The target was an aryl-sulfate sulfotransferase from Alphaproteobacteria, possibly a single domain of it.

Target sequence: MSSLVLRNVTIAGHRTSVRLEPSLWQALEEICNREETDLNDLCSEIAGRPRRGGFTSALREFIVSYYRGMAGGVTRNSAMALR

Starting nanobody, numbered sequentially along the chain: EVQLVESGGGLVQPGGSLRLSCAASGRTDSIKAMAWFRQAPGQEREFVAGITVLTGYTLYADSVRGRFTNSRDNSKNTLYLQMNSLRAEDTAVYYCAAIRRGKSSDLSRPEEYDYWGQGTLVTVSS

Here is the predicted structure of the unmutated complex.
């Protein structure tokens, strides 16, 4: 059974289909709201970076890296916790 | 409001190197992207290199790719441009610019940029 949700995003003027778990779509929406950017711009930036895997893998890695960095950068008392 | 102050310009020989800095101050948390542009006498302002804050995506003009390196120090809100293998045609006033959050970003278009520095002169001459 697939838990993936398909959405279209626009990358450099082209529609691209992306499949992600609902929780990851929610994470991307939260990131976009917090950083005041839109999903197409975010996806275009990630797609434009050098990578070794597929685009969806790069999105998942970005989401993990964002929250790991936020926890280390946000909490004034636990900067050491994210080393 | 954001203020951008460039430094590091000067006179250098062809083949030489120079490092420009752009210090951002004010509401720097509102910056989505930063870039370098340059303008030679009698020419329009030309995109050199840009970087996005959130993802670190970096774009270079073809004329500088492989010779210039754009980087940003998040802790100091400072954008750097390392310029290597300089040529006479790199002579220009170099401007730092920034795009505020909430805007679509085409890094290469100067009309996308809300904040501009006053510029720093780079002269490449033997």
């Amino acid at each position: 059974m697939s838990s993936l949700v398909l959405r279209n995003v626009t990358i450099a003027g082209h529609r691209t289909s992306v499949r992600l778990e609902p929780s990851l779509w929610q994470a991307l929406e939260e990131i976009c709201n917090r950083e005041e950017t839109d999903l197409n711009d975010l996806c275009s930036e990630i797609a434009g970076r050098p990578r070794r895997g597929g685009f969806t893998s790069a999105l998942r890695e970005f989401i993990v890296s964002y929250y790991r960095g936020m926890a280390g950068g946000v909490t004034r008392n636990s900067a050491m916790a994210l080393r | 409001e954001v203020q951008l102050v460039e430094s590091g310009g000067g006179l250098v020989q062809p083949g030489g190197s120079l490092r420009l800095s752009c210090a951002a101050s004010g509401r720097t948390d509102s910056i989505k992207a930063m870039a370098w542009f340059r303008q030679a006498p009698g020419q329009e302002r030309e995109f050199v290199a840009g970087i996005t804050v959130l993802t670190g995506y970096t774009l270079y003009a073809d004329s500088v790719r492989g010779r210039f390196t754009n980087s940003r120090d998040n802790s100091k809100n400072t954008l750097y441009l390392q310029m290597n293998s300089l040529r006479a045609e790199d002579t220009a006033v170099y401007y730092c610019a920034a795009i505020r959050r909430g805007k679509s970003s085409d890094l290469s278009r100067p009309e996308e940029y809300d904040y501009w520095g006053q510029g720093t002169l780079v002269t490449v001459s033997s």

All structures and binding effects below were computed, not measured.

The first mutant carried p.Thr52His in CDR2 of the binder, where threonine had hydrogen-bonded to target Glu45 and packed against it. The short version for this substitution: likely much worse binding than the starting design, which remained the reference. No reliable complex was predicted. An imidazole ring was probably too bulky for a site that had suited a small hydroxyl side chain.

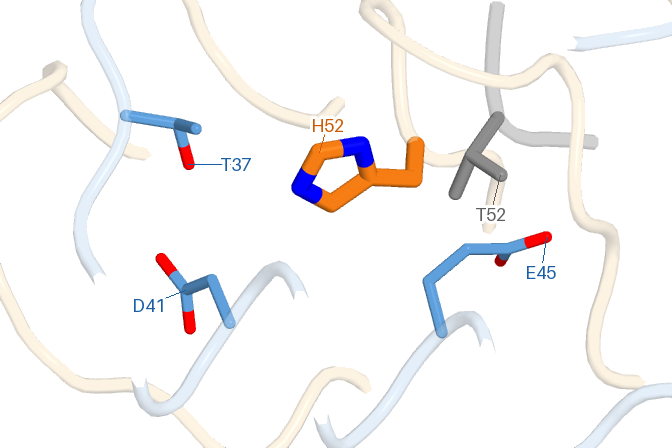
Close-up of p.Thr52His near target Thr37, Asp41 and Glu45, with the old side chain gray, the new one orange and target residues blue. Only one of the repeated predictions is pictured each time, with dashes for its possible hydrogen bonds; only those that persist from model to model count as bonds in the text.

In CDR1, p.Lys32Arg replaced a lysine that only grazed target Thr37. Relative to the reference, this made the nanobody a better predicted binder, and the mutant became the new reference. Arg32 formed a salt bridge with target Glu45, and binder Ser104 gained a hydrogen bond to target Asp41. Since the charge was unchanged, the advantage probably came from arginine's longer reach and broad guanidinium group.

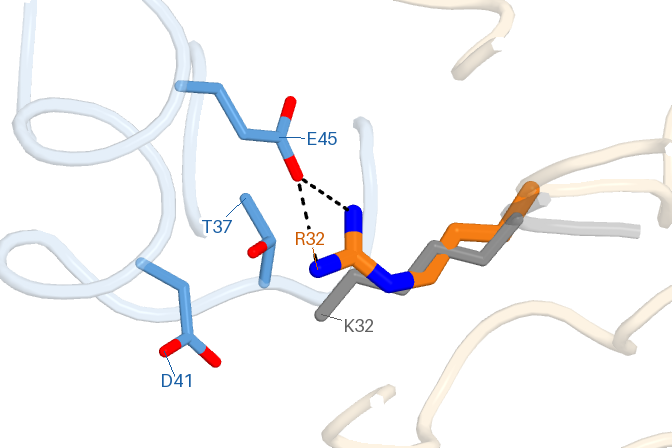
Close-up of p.Lys32Arg with target Thr37, Asp41 and Glu45.

The next mutant combined p.Gly56Asp and p.Gly102Leu. Gly56 in CDR2 had lightly brushed target Arg49, while Gly102 in CDR3 had made a backbone-to-backbone hydrogen bond with target Glu36. With both substitutions, binding was expected to fall sharply, and the reference was kept. The binder could not be placed with confidence. Glycine permits close approach and unusual backbone angles, so either new side chain might have disrupted its loop.

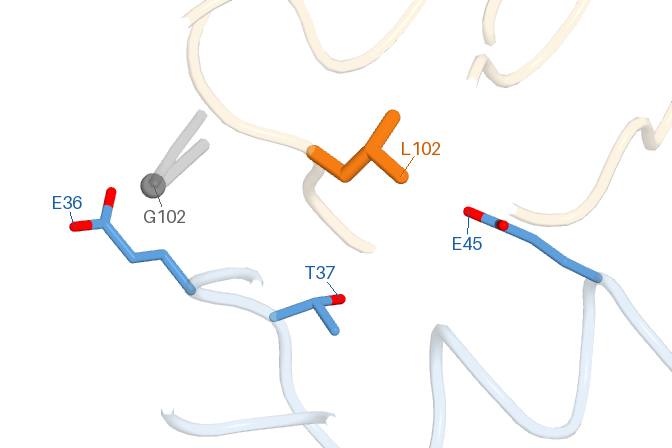
Close-up of p.Gly102Leu overlaid on the earlier design's pose, with target Glu36, Thr37 and Glu45.

The substitution p.Ser104Thr added a methyl group to the CDR3 serine that hydrogen-bonded to target Asp41. Predicted binding after this change was reduced, so serine stayed. Thr104 made no lasting contact with the target. Although it still had a hydroxyl, branching at the beta carbon may have turned that group away or altered the loop.

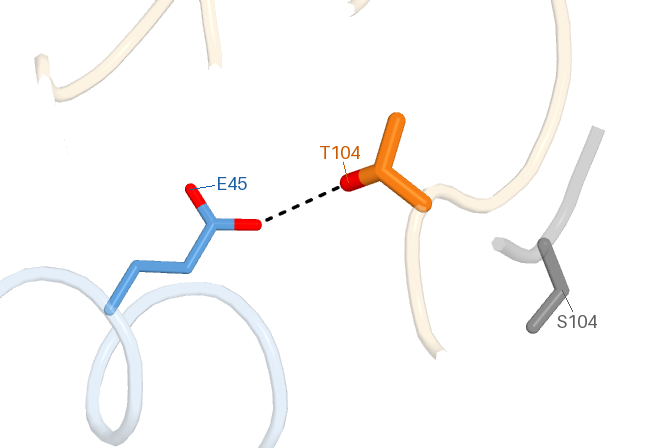
Close-up of p.Ser104Thr, with the old binder overlaid on the new pose and target Glu45 drawn.

On its own, p.Gly102Val altered the binder residue whose backbone bonded to that of target Glu36. The change seemed to hurt predicted binding badly and was discarded. No dependable pose emerged. Valine still has the backbone groups needed for that bond, so the likely trouble was its bulk or its narrower range of backbone angles. Leucine could have caused the same problem earlier.

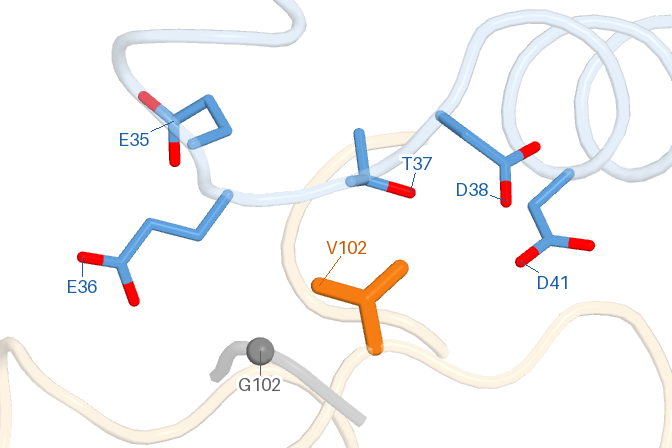
Close-up of p.Gly102Val overlaid on the earlier design's pose, with target Glu35, Glu36, Thr37, Asp38 and Asp41.

Another mutant paired p.Thr52Ser with p.Ser104Asp, at binder positions that hydrogen-bonded to target Glu45 and Asp41, respectively. In short, binding was likely much worse, and neither substitution was adopted. The predicted complex was too uncertain to assign contacts. A carboxylate placed beside target Asp41 could have been repelled, though this mutant alone could not separate the two effects.

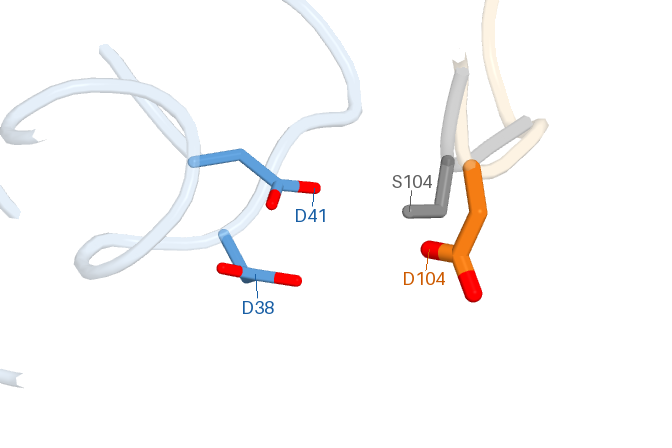
Close-up of p.Ser104Asp overlaid on the earlier design's pose, with target Asp38 and Asp41.

The substitutions p.Thr55Arg and p.Arg101Lys came together. Thr55 in CDR2 had hydrogen-bonded to target Glu45, packed against Glu45 and Phe62, and made a backbone hydrogen bond to Arg49. Arg101 in CDR3 had formed a salt bridge with target Glu35, rested against Glu35 and Glu36, and hydrogen-bonded to the backbone of Arg34. The pair made the nanobody a far poorer predicted binder, leaving the reference unchanged. No trustworthy pose was found. A long, charged side chain may have fitted badly in threonine's compact site, although the lysine could also have contributed.

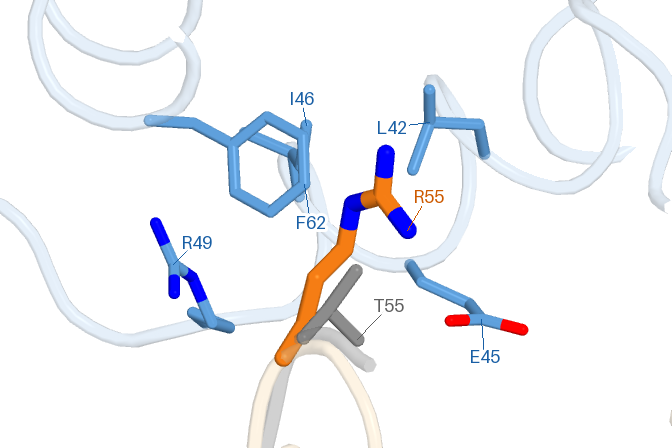
Close-up of p.Thr55Arg overlaid on the earlier design's pose, with target Leu42, Glu45, Ile46, Arg49 and Phe62.

With p.Arg32Lys and p.Ser104Val, the binder changed at its salt bridge to target Glu45 and its hydrogen bond to target Asp41. Binding was expected to decrease, and the mutant was set aside. Lys32 paired with target Glu36 instead, while Val104, lacking a hydroxyl, scarcely reached Asp41. Binder Lys103 gained a salt bridge to target Asp38, but Arg101 lost its salt bridge and packing with target Glu35 and its bond to the Arg34 backbone. The new charge pairs apparently did not compensate for the lost interactions.

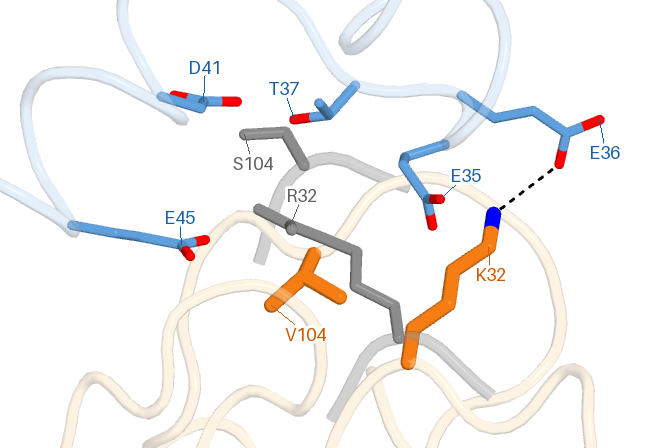
Close-up of p.Arg32Lys and p.Ser104Val with target Glu35, Glu36, Thr37, Asp41 and Glu45.

The combination of p.Arg32His and p.Arg101Lys replaced the arginines that formed salt bridges with target Glu45 and Glu35, respectively. Predicted binding was greatly reduced, and both arginines were retained. The binder's placement became uncertain. Histidine is shorter than arginine and mostly neutral at physiological pH, so it may have failed to hold Glu45, but its effect was not isolated from that of Lys101.

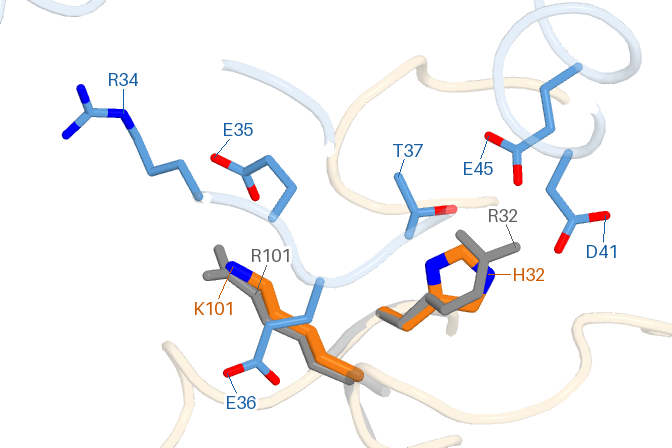
Close-up of p.Arg101Lys and p.Arg32His overlaid on the earlier design's pose, with target Arg34, Glu35, Glu36, Thr37, Asp41 and Glu45.

Next came p.Tyr57Asn with p.Arg101Leu. Tyr57 in CDR2 had lain against target Glu45 and Gly48, and Arg101 had engaged target Arg34, Glu35 and Glu36. Together the changes seemed to hurt predicted binding severely, so the reference stood. No convincing complex was obtained. Losing an aromatic packing surface and a positive charge at once plausibly weakened both loops' hold on the target.

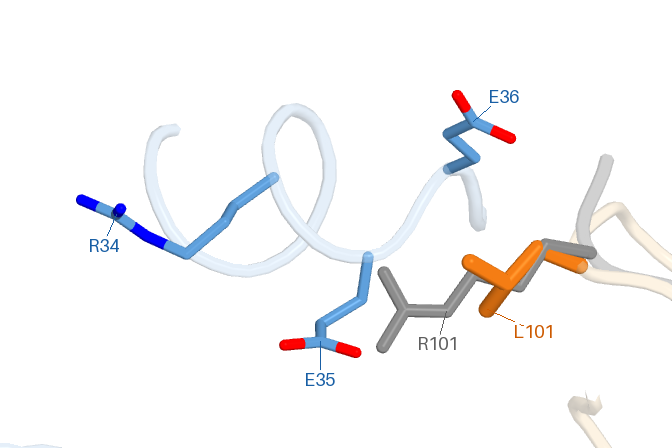
Close-up of p.Arg101Leu overlaid on the earlier design's pose, with target Arg34, Glu35 and Glu36.

The single substitution p.Arg101Leu then removed the side chain bridging to target Glu35 while leaving Tyr57 intact. The short version: likely worse binding, with no change of reference. The pose shifted, and Leu101 only skimmed target Glu35 and Glu36. Binder Gly102 lost its backbone bond to Glu36, and Ser104 lost its bond to target Asp41. A positive charge at position 101 thus appeared to anchor the neighbouring stretch of CDR3. The smaller loss here also suggested that Asn57 had added to the damage in the preceding mutant.

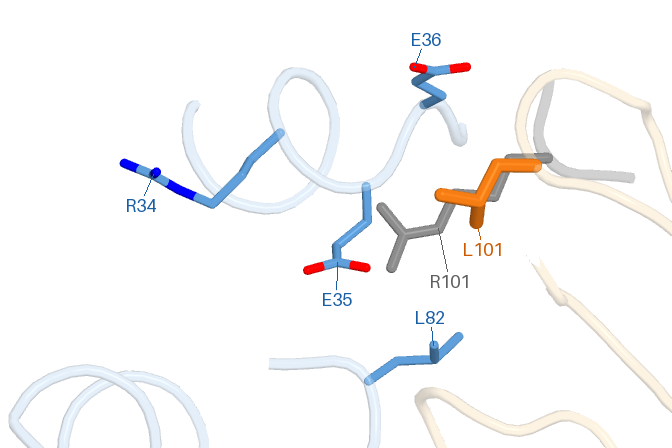
Close-up of p.Arg101Leu with target Arg34, Glu35, Glu36 and Leu82.

The substitution p.Tyr57Trp enlarged the ring that packed against target Glu45 and Gly48. Relative to the reference, it made the nanobody a poorer predicted binder and was not kept. Trp57 touched the same residues, but binder Arg101 lost its packing on target Glu35, and Gly102 lost its backbone bond to target Glu36. The larger ring may have nudged the binder enough to loosen CDR3, showing how a substitution can preserve local contacts yet disturb others.

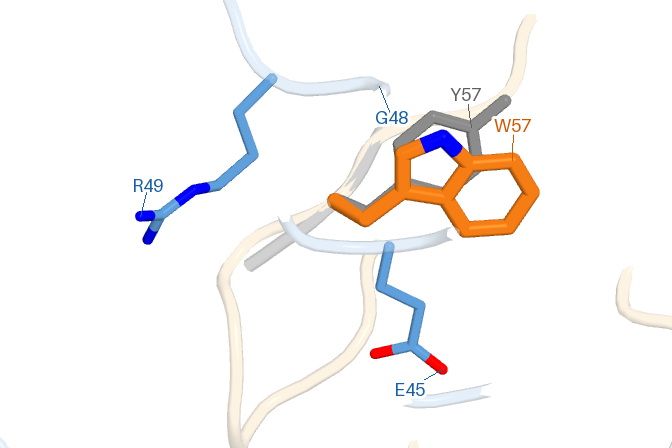
Close-up of p.Tyr57Trp with target Glu45, Gly48 and Arg49.

At the same position, p.Tyr57Arg exchanged the ring lying on target Glu45 and Gly48 for a flexible cation. Binding was expected to drop steeply, and tyrosine stayed. The mutant had no well-defined pose. Despite the nearby glutamate, this site seemed to prefer a flat ring of tyrosine's size, and target Arg49 may also have repelled the added charge.

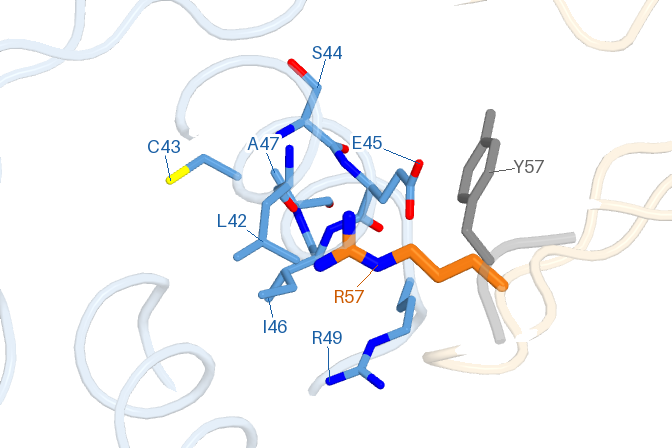
Close-up of p.Tyr57Arg overlaid on the earlier design's pose, with target Leu42, Cys43, Ser44, Glu45, Ile46, Ala47 and Arg49.

Taken alone, p.Thr52Ser removed a methyl group from the binder residue that hydrogen-bonded to and packed against target Glu45. Predicted binding improved, and this mutant became the reference, carrying Arg32 forward. Ser52 kept the hydrogen bond without the packing. Binder Tyr57 gained contact with target Arg49, while Ser104 lost its bond to target Asp41, which was evidently dispensable. The smaller side chain may have let CDR2 settle more comfortably, consistent with the histidine result. It also pointed to Asp104 as the likely problem in the earlier pairing with Ser52.

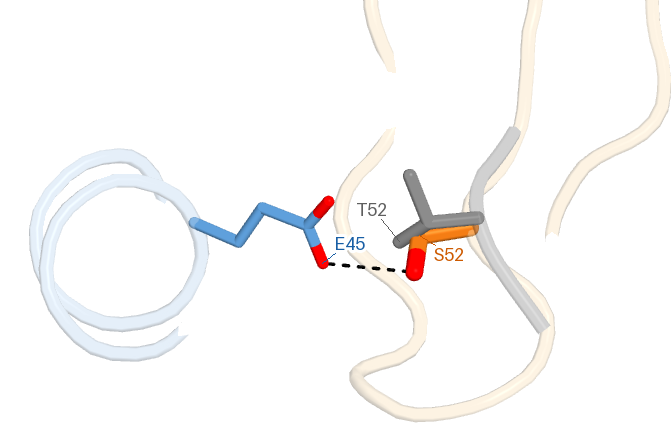
Close-up of p.Thr52Ser with target Glu45.

A further mutant joined p.Arg32Ser with p.Tyr57Trp. In the new reference, Arg32 had a hydrogen bond to target Thr37 as well as its salt bridge to Glu45, and Tyr57 lay against target Glu45, Gly48 and Arg49. The pair seemed to hurt predicted binding greatly and was dropped. No credible binding mode was identified. Tryptophan alone had cost less in the previous reference, so losing arginine's charge and reach probably deepened the loss.

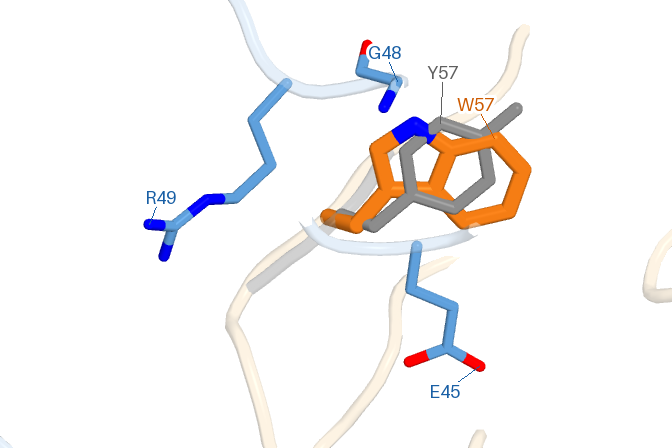
Close-up of p.Tyr57Trp overlaid on the earlier design's pose, with target Glu45, Gly48 and Arg49.

The substitutions p.Thr55Val and p.Gly102Met were made together. Thr55 had hydrogen-bonded to target Glu45 and, through the backbone, to Arg49, while also packing on Glu45 and Phe62. Gly102 had bonded to the backbone of target Glu36. In brief, binding was likely far worse, and the reference held. The complex could not be modelled reliably. Valine resembles threonine in shape but lacks the hydroxyl for Glu45, while methionine added bulk where valine had already been poorly tolerated. Either could have been responsible.

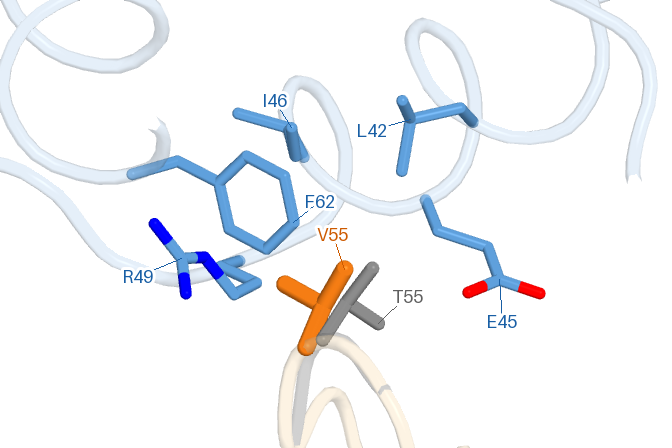
Close-up of p.Thr55Val overlaid on the earlier design's pose, with target Leu42, Glu45, Ile46, Arg49 and Phe62.

In CDR3, p.Arg101Lys was combined with p.Ser105Gly. In this reference, Arg101 formed a salt bridge with target Glu35 and packed on Glu35 and Glu36, while Ser105 hydrogen-bonded to target Glu45. The pair made the nanobody a better predicted binder and was carried forward. Lys101 preserved the salt bridge and the packing on Glu36. Gly105 only brushed target Asp41, and binder Arg32 lost its bond to target Thr37. These contacts did not explain the gain, and neither substitution could be credited alone. Lysine's tolerance here did suggest that Arg55 and His32 had been the larger liabilities in its earlier pairings.

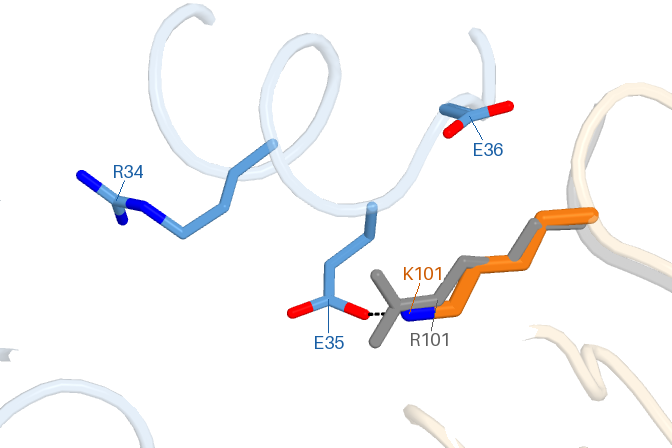
Close-up of p.Arg101Lys with target Arg34, Glu35 and Glu36.

That mutant was the best design overall, carrying p.Lys32Arg, p.Thr52Ser, p.Arg101Lys and p.Ser105Gly. It was predicted to bind far better than the starting nanobody, with a confidently modelled interface.

Final sequence: EVQLVESGGGLVQPGGSLRLSCAASGRTDSIRAMAWFRQAPGQEREFVAGISVLTGYTLYADSVRGRFTNSRDNSKNTLYLQMNSLRAEDTAVYYCAAIRKGKSGDLSRPEEYDYWGQGTLVTVSS

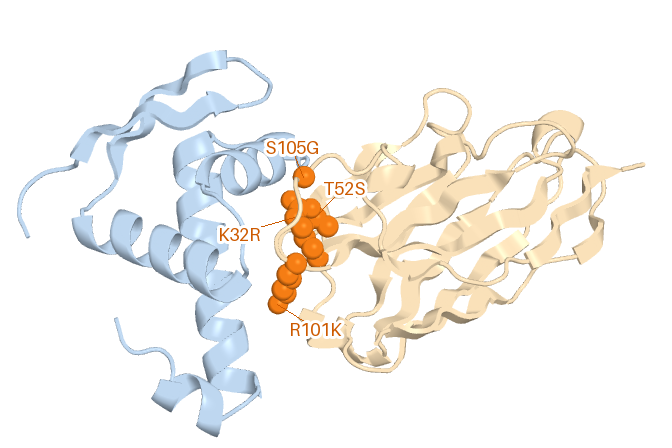
The whole final complex, with the target pale blue, the binder pale orange and side chains that differ from the start shown as orange spheres.

Overall, the predictions favored a binder that met the target's acidic surface with well-placed positive charges and small hydroxyl groups. Target Glu45 was the hub, taking a salt bridge from binder Arg32 and hydrogen bonds from Ser52 and Thr55. Target Glu35 called for a long cation at binder position 101, either arginine or, at least alongside Gly105, lysine. Glycine was favored at position 102, where the backbone met target Glu36.

Packing completed the modelled interface. Binder Tyr57 lay over target Glu45, Gly48 and Arg49, and Thr55 also contacted target Ile46 and Phe62. Binder Leu54 rested against target Glu35, Phe62 and Tyr66, although it was never varied.

The predictions argued against bulk at binder positions 52 and 102, loss of the charge at 101, and replacement of Tyr57 with either a larger ring or a cation. They also disfavored threonine at 104 and, less certainly because the substitutions came in pairs, valine or aspartate at 104, short side chains at 32, and replacement of Thr55 or Gly56.